# Mutating a nanobody against the ribonuclease P protein component

The target is the ribonuclease P protein component from unclassified Elusimicrobiota.

Target sequence: MKEFAFPRASRLRLKKDFEAVFEAGRKTATSSLVAWHDPGGEKERKLGLMVSKKIGGAVERNRLKRLLREAFRLSKRELKEGTRLIIYPKAGCAVKNLAQARAALEDLRRKARLNNDGK

Starting nanobody, numbered sequentially along the chain: QVQLQESGGGLVQPGSSLRLSCAASGFNFENFSMAWVRQAPGKGPEWVSSILNVGNEKWYATSVKGRFSISRDNPSKTLYLQMNSLRPEDSAVYYCARTLFGDDSEYITYRGQGTQVTVSS

Modelled complex:
């Protein structure tokens, strides 16, 4: 039996961040990703992931999550400071390795105008 | 304030159909994924179906796939669940829910008061 639960108190702030981004943030789509984003209110860039069961089984979904998290970590400073980014990989997303994940994020940053202009 | 109000439940015989509705207010309905969750007496909540805030994506629990159909009407801020070929094991309180993610996610942020569905011979 699977239980639906609200996050613990430490996770409640993350839920509030997701809610704020969905409520009033901007939506950008690329060939492989859909993203919601806002400038946030803090300096830290933040990532949320929505990986559907349509992507594949648990192994495939966890691999895609790891690739996107690593790509985000490696390119975090290229993103405007404070950006909160929620990423939904489209059905048929072709990202299979880190280089493809980084390219997908770069395409997203360009389309969403989220590149750090101080570069 | 977020408000979700379910309606359309009732007592029906096996094989019958019901259509549940959920009126939403207090948030940008079209920007959120929505879900139906049910809870039978003495059991934990069970996710039934979701409809995403992106594309036309709809997901169903294995136990209801092919019998239930989720839909939404963004202009009227209404979520629907068409339940066909009802079985006694479908008896539960059905909750409309706003969720951060649309399939087996644990990220329900609000749910309504529920509407009772009872399938009994």

Every structure and outcome here is a computed prediction, not a laboratory measurement.

## Step 1: T109W

Q: How would binding shift if the binder took on T109W in CDR3?

A: It is predicted to weaken, so the starting design stays. T109 rests against target K15 and E19 and hydrogen-bonds to E19, whereas tryptophan keeps only K15. The binder also shifts, and its I108 loses a backbone hydrogen bond to target K15, suggesting that the ring is too bulky.

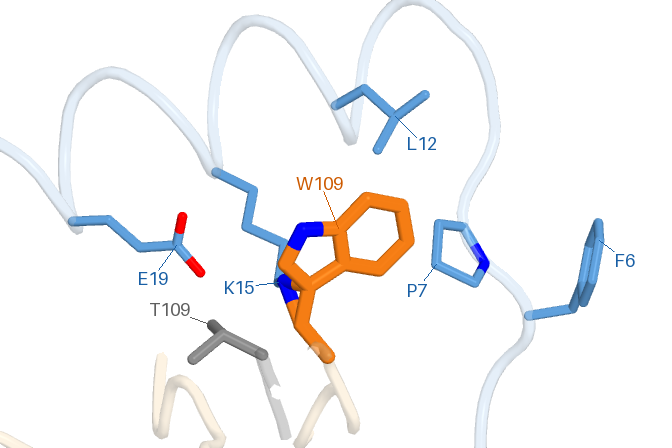
T109W near target K15 and E19, with the old side chain gray, the new one orange and target residues blue. These views use one predicted model apiece and draw its polar contacts as dashes; the discussion ignores those that don't recur across predictions.

## Step 2: Y110W

Q: Does binding survive the CDR3 mutation Y110W intact?

A: Yes, predicted binding is about the same, and the mutation is not kept. Tyrosine only grazes target E19 and tryptophan finds no lasting contact, so this position seems peripheral.

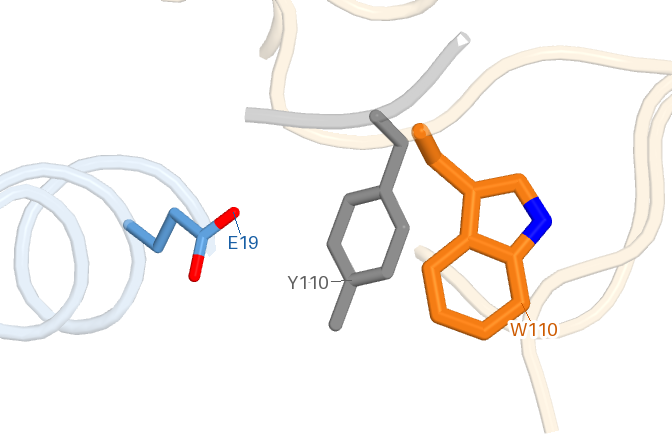
Y110W beside target E19.

## Step 3: L100M

Q: What is the call on L100M in CDR3: keep, cut or indifferent?

A: Cut; predicted binding is far worse. Both side chains lie against target K15, F18, E19 and F22, but the binder repositions. Its N28 and N31 each lose a hydrogen bond to target E23, although its R98 gains a salt bridge there. Flexible, unbranched methionine may seat less well on this helical surface.

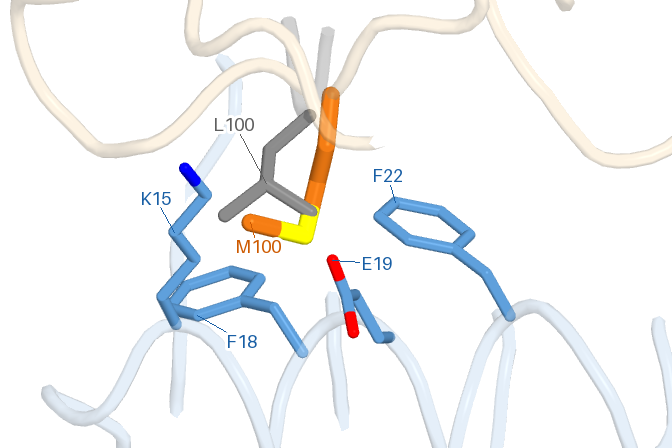
L100M with target K15, F18, E19 and F22.

## Step 4: N31W and F101S

Q: Is pairing N31W in CDR1 with F101S in CDR3 favourable or unfavourable?

A: Strongly unfavourable in the prediction, so both are dropped. N31 hydrogen-bonds to the backbone of target F22 and E23, while F101 covers target M50 and V51. The mutant cannot be placed reliably, leaving its contacts unknown. Losing either the polar anchor or the hydrophobic cover could be responsible.

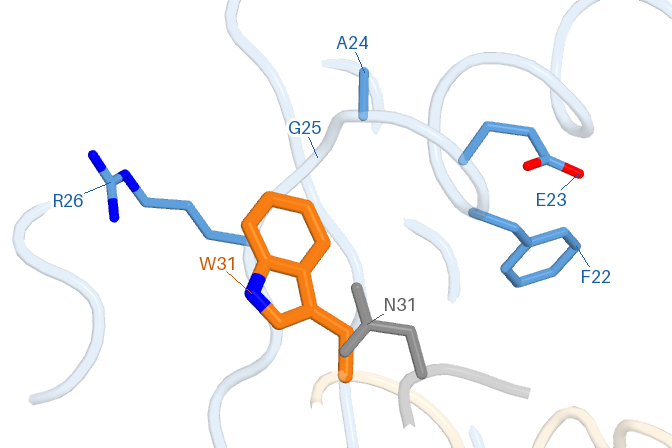
N31W near target F22 through R26.

## Step 5: R98Y and T109A

Q: Could R98Y and T109A, both in CDR3, weaken the interaction?

A: Yes, modelled binding weakens, and neither is kept. At target E19, R98's salt bridge becomes a tyrosine hydrogen bond and T109's contacts disappear. Alanine gains a backbone hydrogen bond to target K15, but binder I108 loses its own as the binder moves. Acidic E19 plausibly prefers a positive partner, though the two effects are not separated.

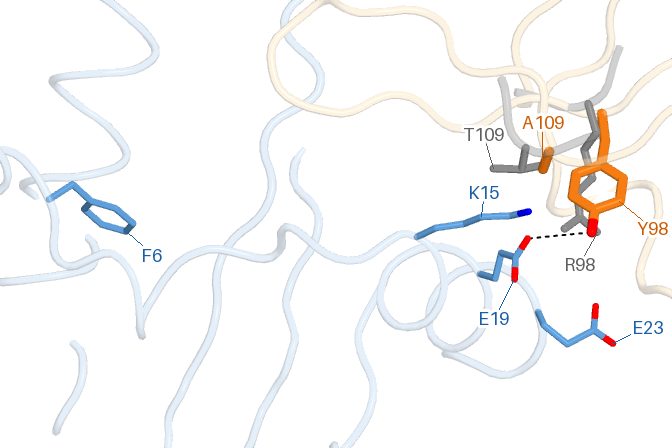
R98Y and T109A with target K15, E19 and E23.

## Step 6: G55E and Y107H

Q: How do G55E in CDR2 and Y107H in CDR3 change binding?

A: They boost predicted binding, and both enter the best design so far. Glycine has no stable contact, whereas glutamate reaches far enough to hydrogen-bond with Y88 on a target strand. Position 107 skims target K15 before and after. The new bond is the likelier explanation, but neither mutation is tested alone.

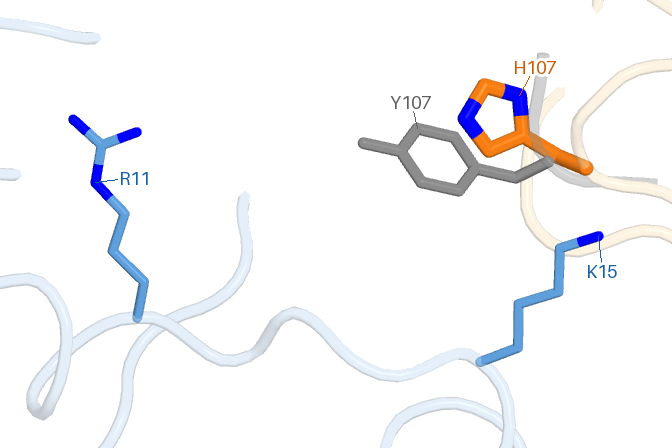
Y107H near target R11 and K15.

## Step 7: F27K and H107F

Q: How would binding shift with F27K in CDR1 and H107F in CDR3?

A: It is expected to weaken greatly, so the step 6 design stays. Old and new side chains alike only brush the target, position 27 at E23 and position 107 at K15. Binder N28 loses a backbone hydrogen bond to target E23. Perhaps F27 supports the shape of CDR1, but the direct contacts do not explain so large a drop.

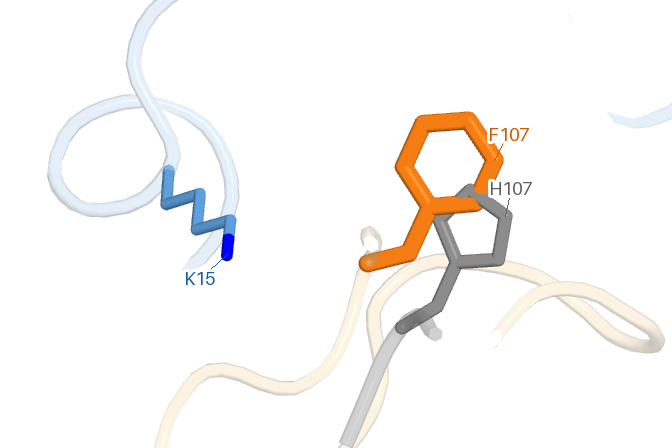
H107F beside target K15.

## Step 8: N31F and E57W

Q: Does binding survive N31F in CDR1 and E57W in CDR2 intact?

A: No, predicted binding falls sharply, and both are discarded. F31 trades hydrogen bonds to the target backbone for packing against target F22, K27 and W36. W57 retains target K54 and Y88 and adds A91, but loses glutamate's hydrogen bond to S52. Binder N28 and T109 also lose hydrogen bonds. The added contacts, including some from binder E55, apparently cannot compensate.

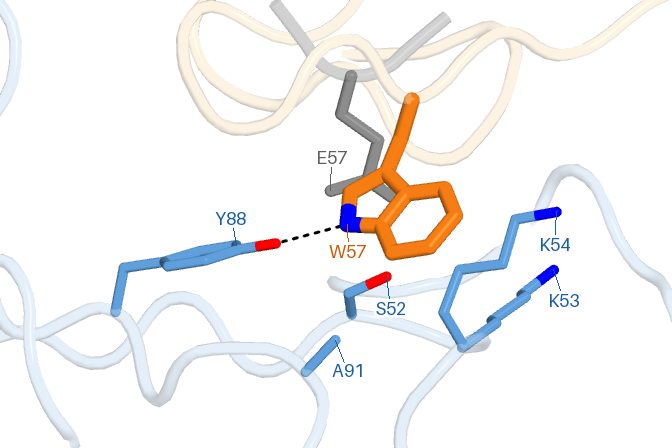
E57W with target S52, K54, Y88 and A91.

## Step 9: E57W and L100H

Q: Keep, cut or indifferent: E57W in CDR2 with L100H in CDR3?

A: Cut; computed binding is much worse, and no dependable bound arrangement emerges. Beforehand, E57 hydrogen-bonds to target S52 and Y88, and L100 nestles against target K15, F18 and F22. Polar histidine may suit that largely hydrophobic patch poorly, but E57W could share the blame.

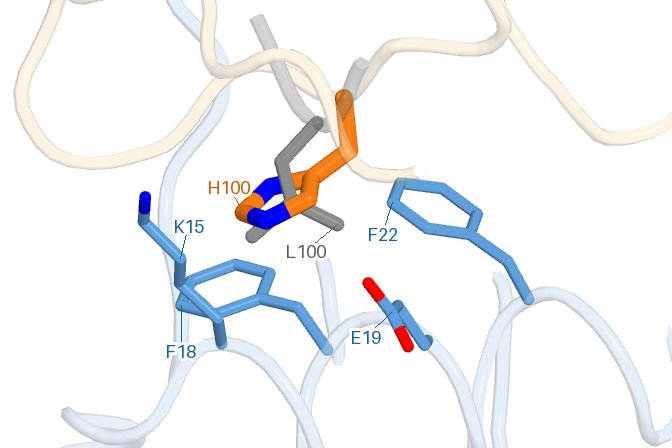
L100H with target K15, F18, E19 and F22.

## Step 10: L100I and F101W

Q: Are the CDR3 mutations L100I and F101W favourable or unfavourable together?

A: Neither; the prediction looks neutral, and they are not adopted. Isoleucine keeps target K15 and F18 but loses F22, while tryptophan keeps target M50 and adds V51. Both positions remain hydrophobic, which may explain the tolerance.

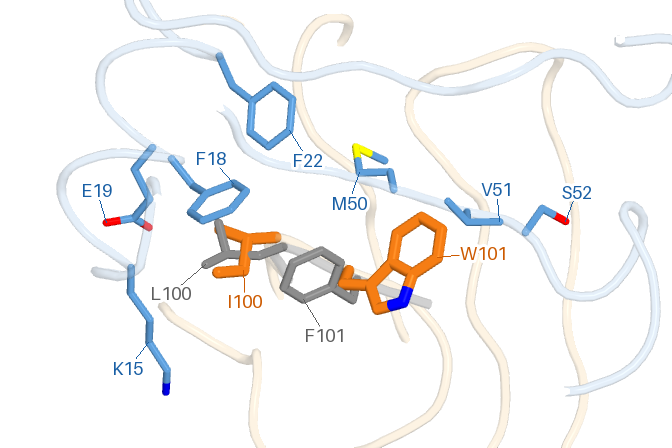
L100I and F101W with target K15, F18, F22, M50 and V51.

## Step 11: N31F and R98Y

Q: Could N31F in CDR1 with R98Y in CDR3 weaken the interaction?

A: Yes, severely according to the prediction, so both are rejected. They remove the asparagine that bonds to the backbone of target F22 and E23 and the charge that pairs with target E19. Both losses may matter, but the mutant's placement is too uncertain to interpret.

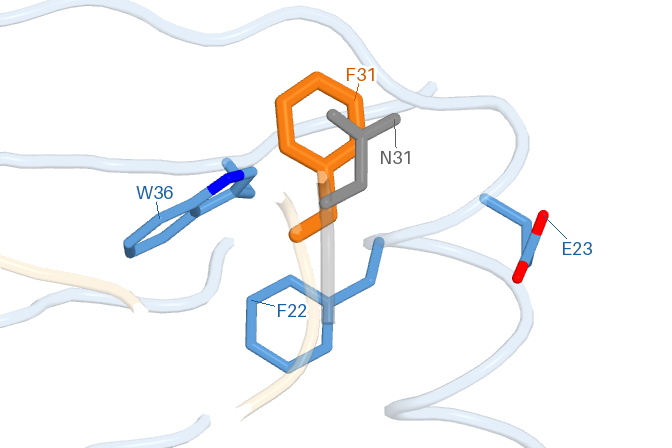
N31F near target F22, E23 and W36.

## Step 12: N53Q

Q: Briefly, what does N53Q in CDR2 do to binding?

A: It leaves predicted binding about as it is, and the step 6 design stays. Glutamine carries the same amide one carbon farther out and, like asparagine, leans on target W36.

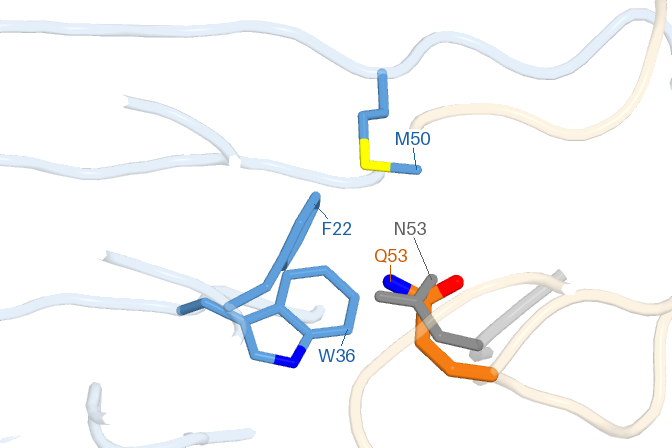
N53Q with target F22, W36 and M50.

## Step 13: N31F and L52T

Q: How would binding shift with N31F in CDR1 and L52T in CDR2?

A: It is predicted to weaken greatly, and neither is kept. F31 again exchanges bonds to the target backbone for contact with target F22, K27 and W36, and threonine loses leucine's faint touch on target Y88. As in step 8, binder N28 and T109 lose hydrogen bonds. Every aromatic tried at 31 accompanies a large loss, which implicates that position without isolating it.

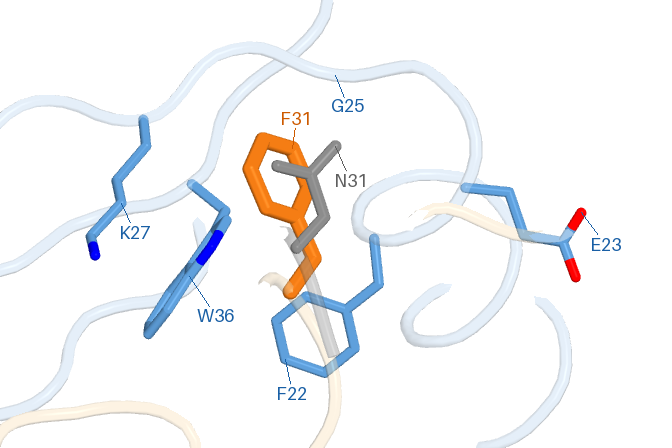
N31F with target F22, E23, K27 and W36.

## Step 14: F101W

Q: Does binding survive F101W alone in CDR3?

A: Yes, modelled binding is essentially unchanged, and F101 stays. Either ring sits against target M50, so the larger one appears to add nothing.

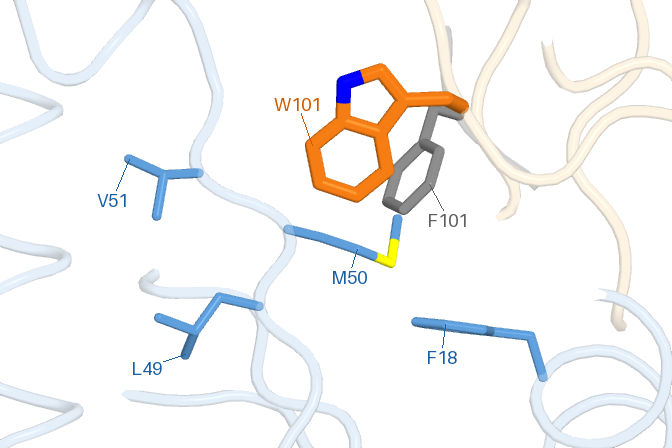
F101W near target F18, L49, M50 and V51.

## Step 15: G102I

Q: What is the call on G102I in CDR3: keep, cut or indifferent?

A: Keep; predicted binding improves, and I102 joins the best design so far. Where glycine has no persistent contact, isoleucine meets the ring of target F18. Neighbouring binder D103 gains a backbone-to-backbone hydrogen bond with target L49 and a salt bridge with target R69. Binder N31, I108 and T109 each lose a hydrogen bond, but the hydrophobic anchor may settle the loop well enough to outweigh that.

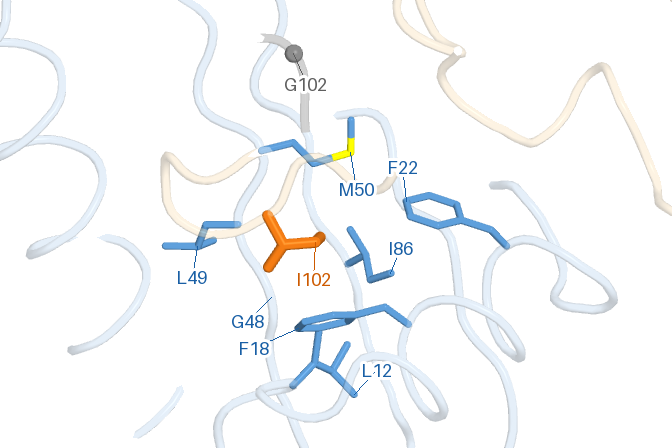
G102I near target F18, L49 and M50, with the old binder laid onto the new pose.

## Step 16: N53Q and F101I

Q: Is N53Q in CDR2 with F101I in CDR3 favourable or unfavourable?

A: Favourable for predicted binding, so both are carried forward. Q53 keeps target W36 and now reaches M50, while I101 holds target M50 but releases V51. Binder L52 also meets M50, and binder E55 bonds to the backbone of target A91. A smaller residue at 101 may let CDR2 close in. N53Q alone is neutral in step 12, but that design lacks I102, so the credit cannot be divided.

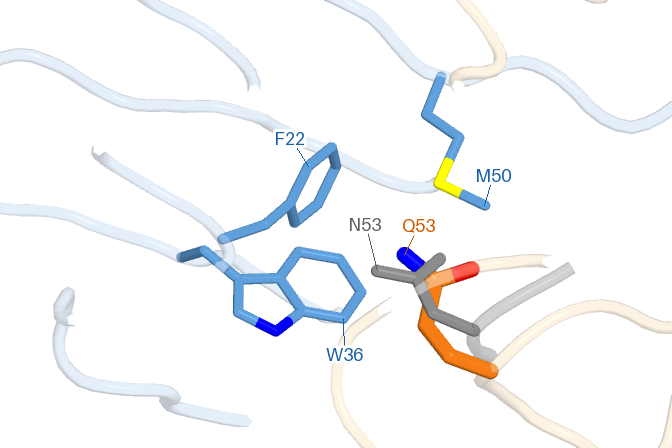
N53Q beside target F22, W36 and M50.

## Step 17: F32Y and L100I

Q: Could F32Y in CDR1 with L100I in CDR3 weaken the interaction?

A: Unlikely; predicted binding stays similar, and neither is adopted. Y32 preserves the packing against target E19, F22 and E23 and adds hydrogen bonds to E23 and the E19 backbone. I100 keeps target K15, F18 and F22 but loses E19. The new polar contacts, here and elsewhere, may merely repay the cost of displacing water.

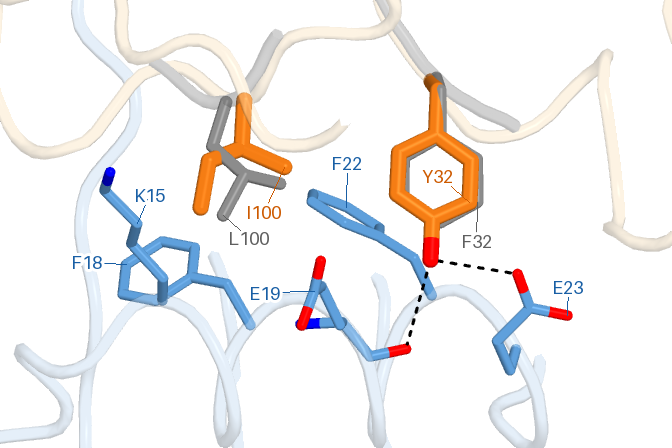
F32Y and L100I with target K15, F18, E19, F22 and E23.

## What this target wants

The overall best is the step 16 design, carrying N53Q, G55E, F101I, G102I and Y107H. It is predicted to bind far better than the start, with a confidently modelled interface.

Final sequence: QVQLQESGGGLVQPGSSLRLSCAASGFNFENFSMAWVRQAPGKGPEWVSSILQVENEKWYATSVKGRFSISRDNPSKTLYLQMNSLRPEDSAVYYCARTLIIDDSEHITYRGQGTQVTVSS

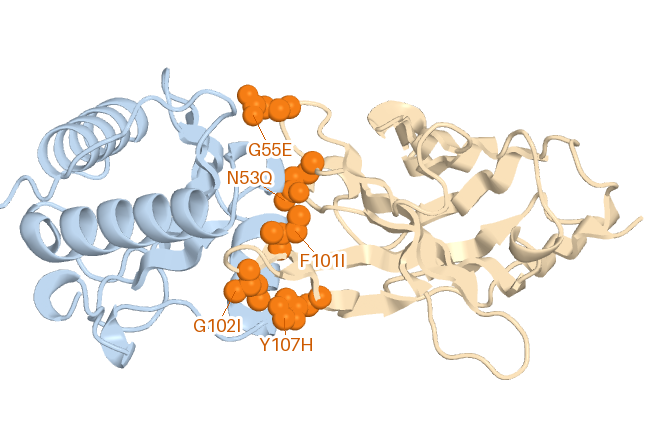
The final complex, with the target pale blue, the binder pale orange and side chains that differ from the start as orange spheres.

Along the target's helical K15, F18, E19, F22 and E23 surface, the predictions favour branched hydrophobic residues at binder positions 100 and 102, an aromatic at 32, arginine at 98, and hydrogen-bonding asparagines at 28 and 31.

On the target's strands, they favour binder L52, Q53 and I101 around target M50, with binder V54 against target V34, W36 and Y88. Acidic side chains complete the interface: binder E55 and E57 hydrogen-bond to target Y88, binder D103 pairs with target R69, and binder D104 pairs with target R61 and K65.

The predictions argue against methionine at binder position 100 and tryptophan at 109. Paired mutations also cast doubt on aromatics at 31 and on F27K, E57W, R98Y, L100H and F101S. Overall, they favour giving uncontacted positions a side chain that reaches the target over replacing established polar contacts with bulky rings.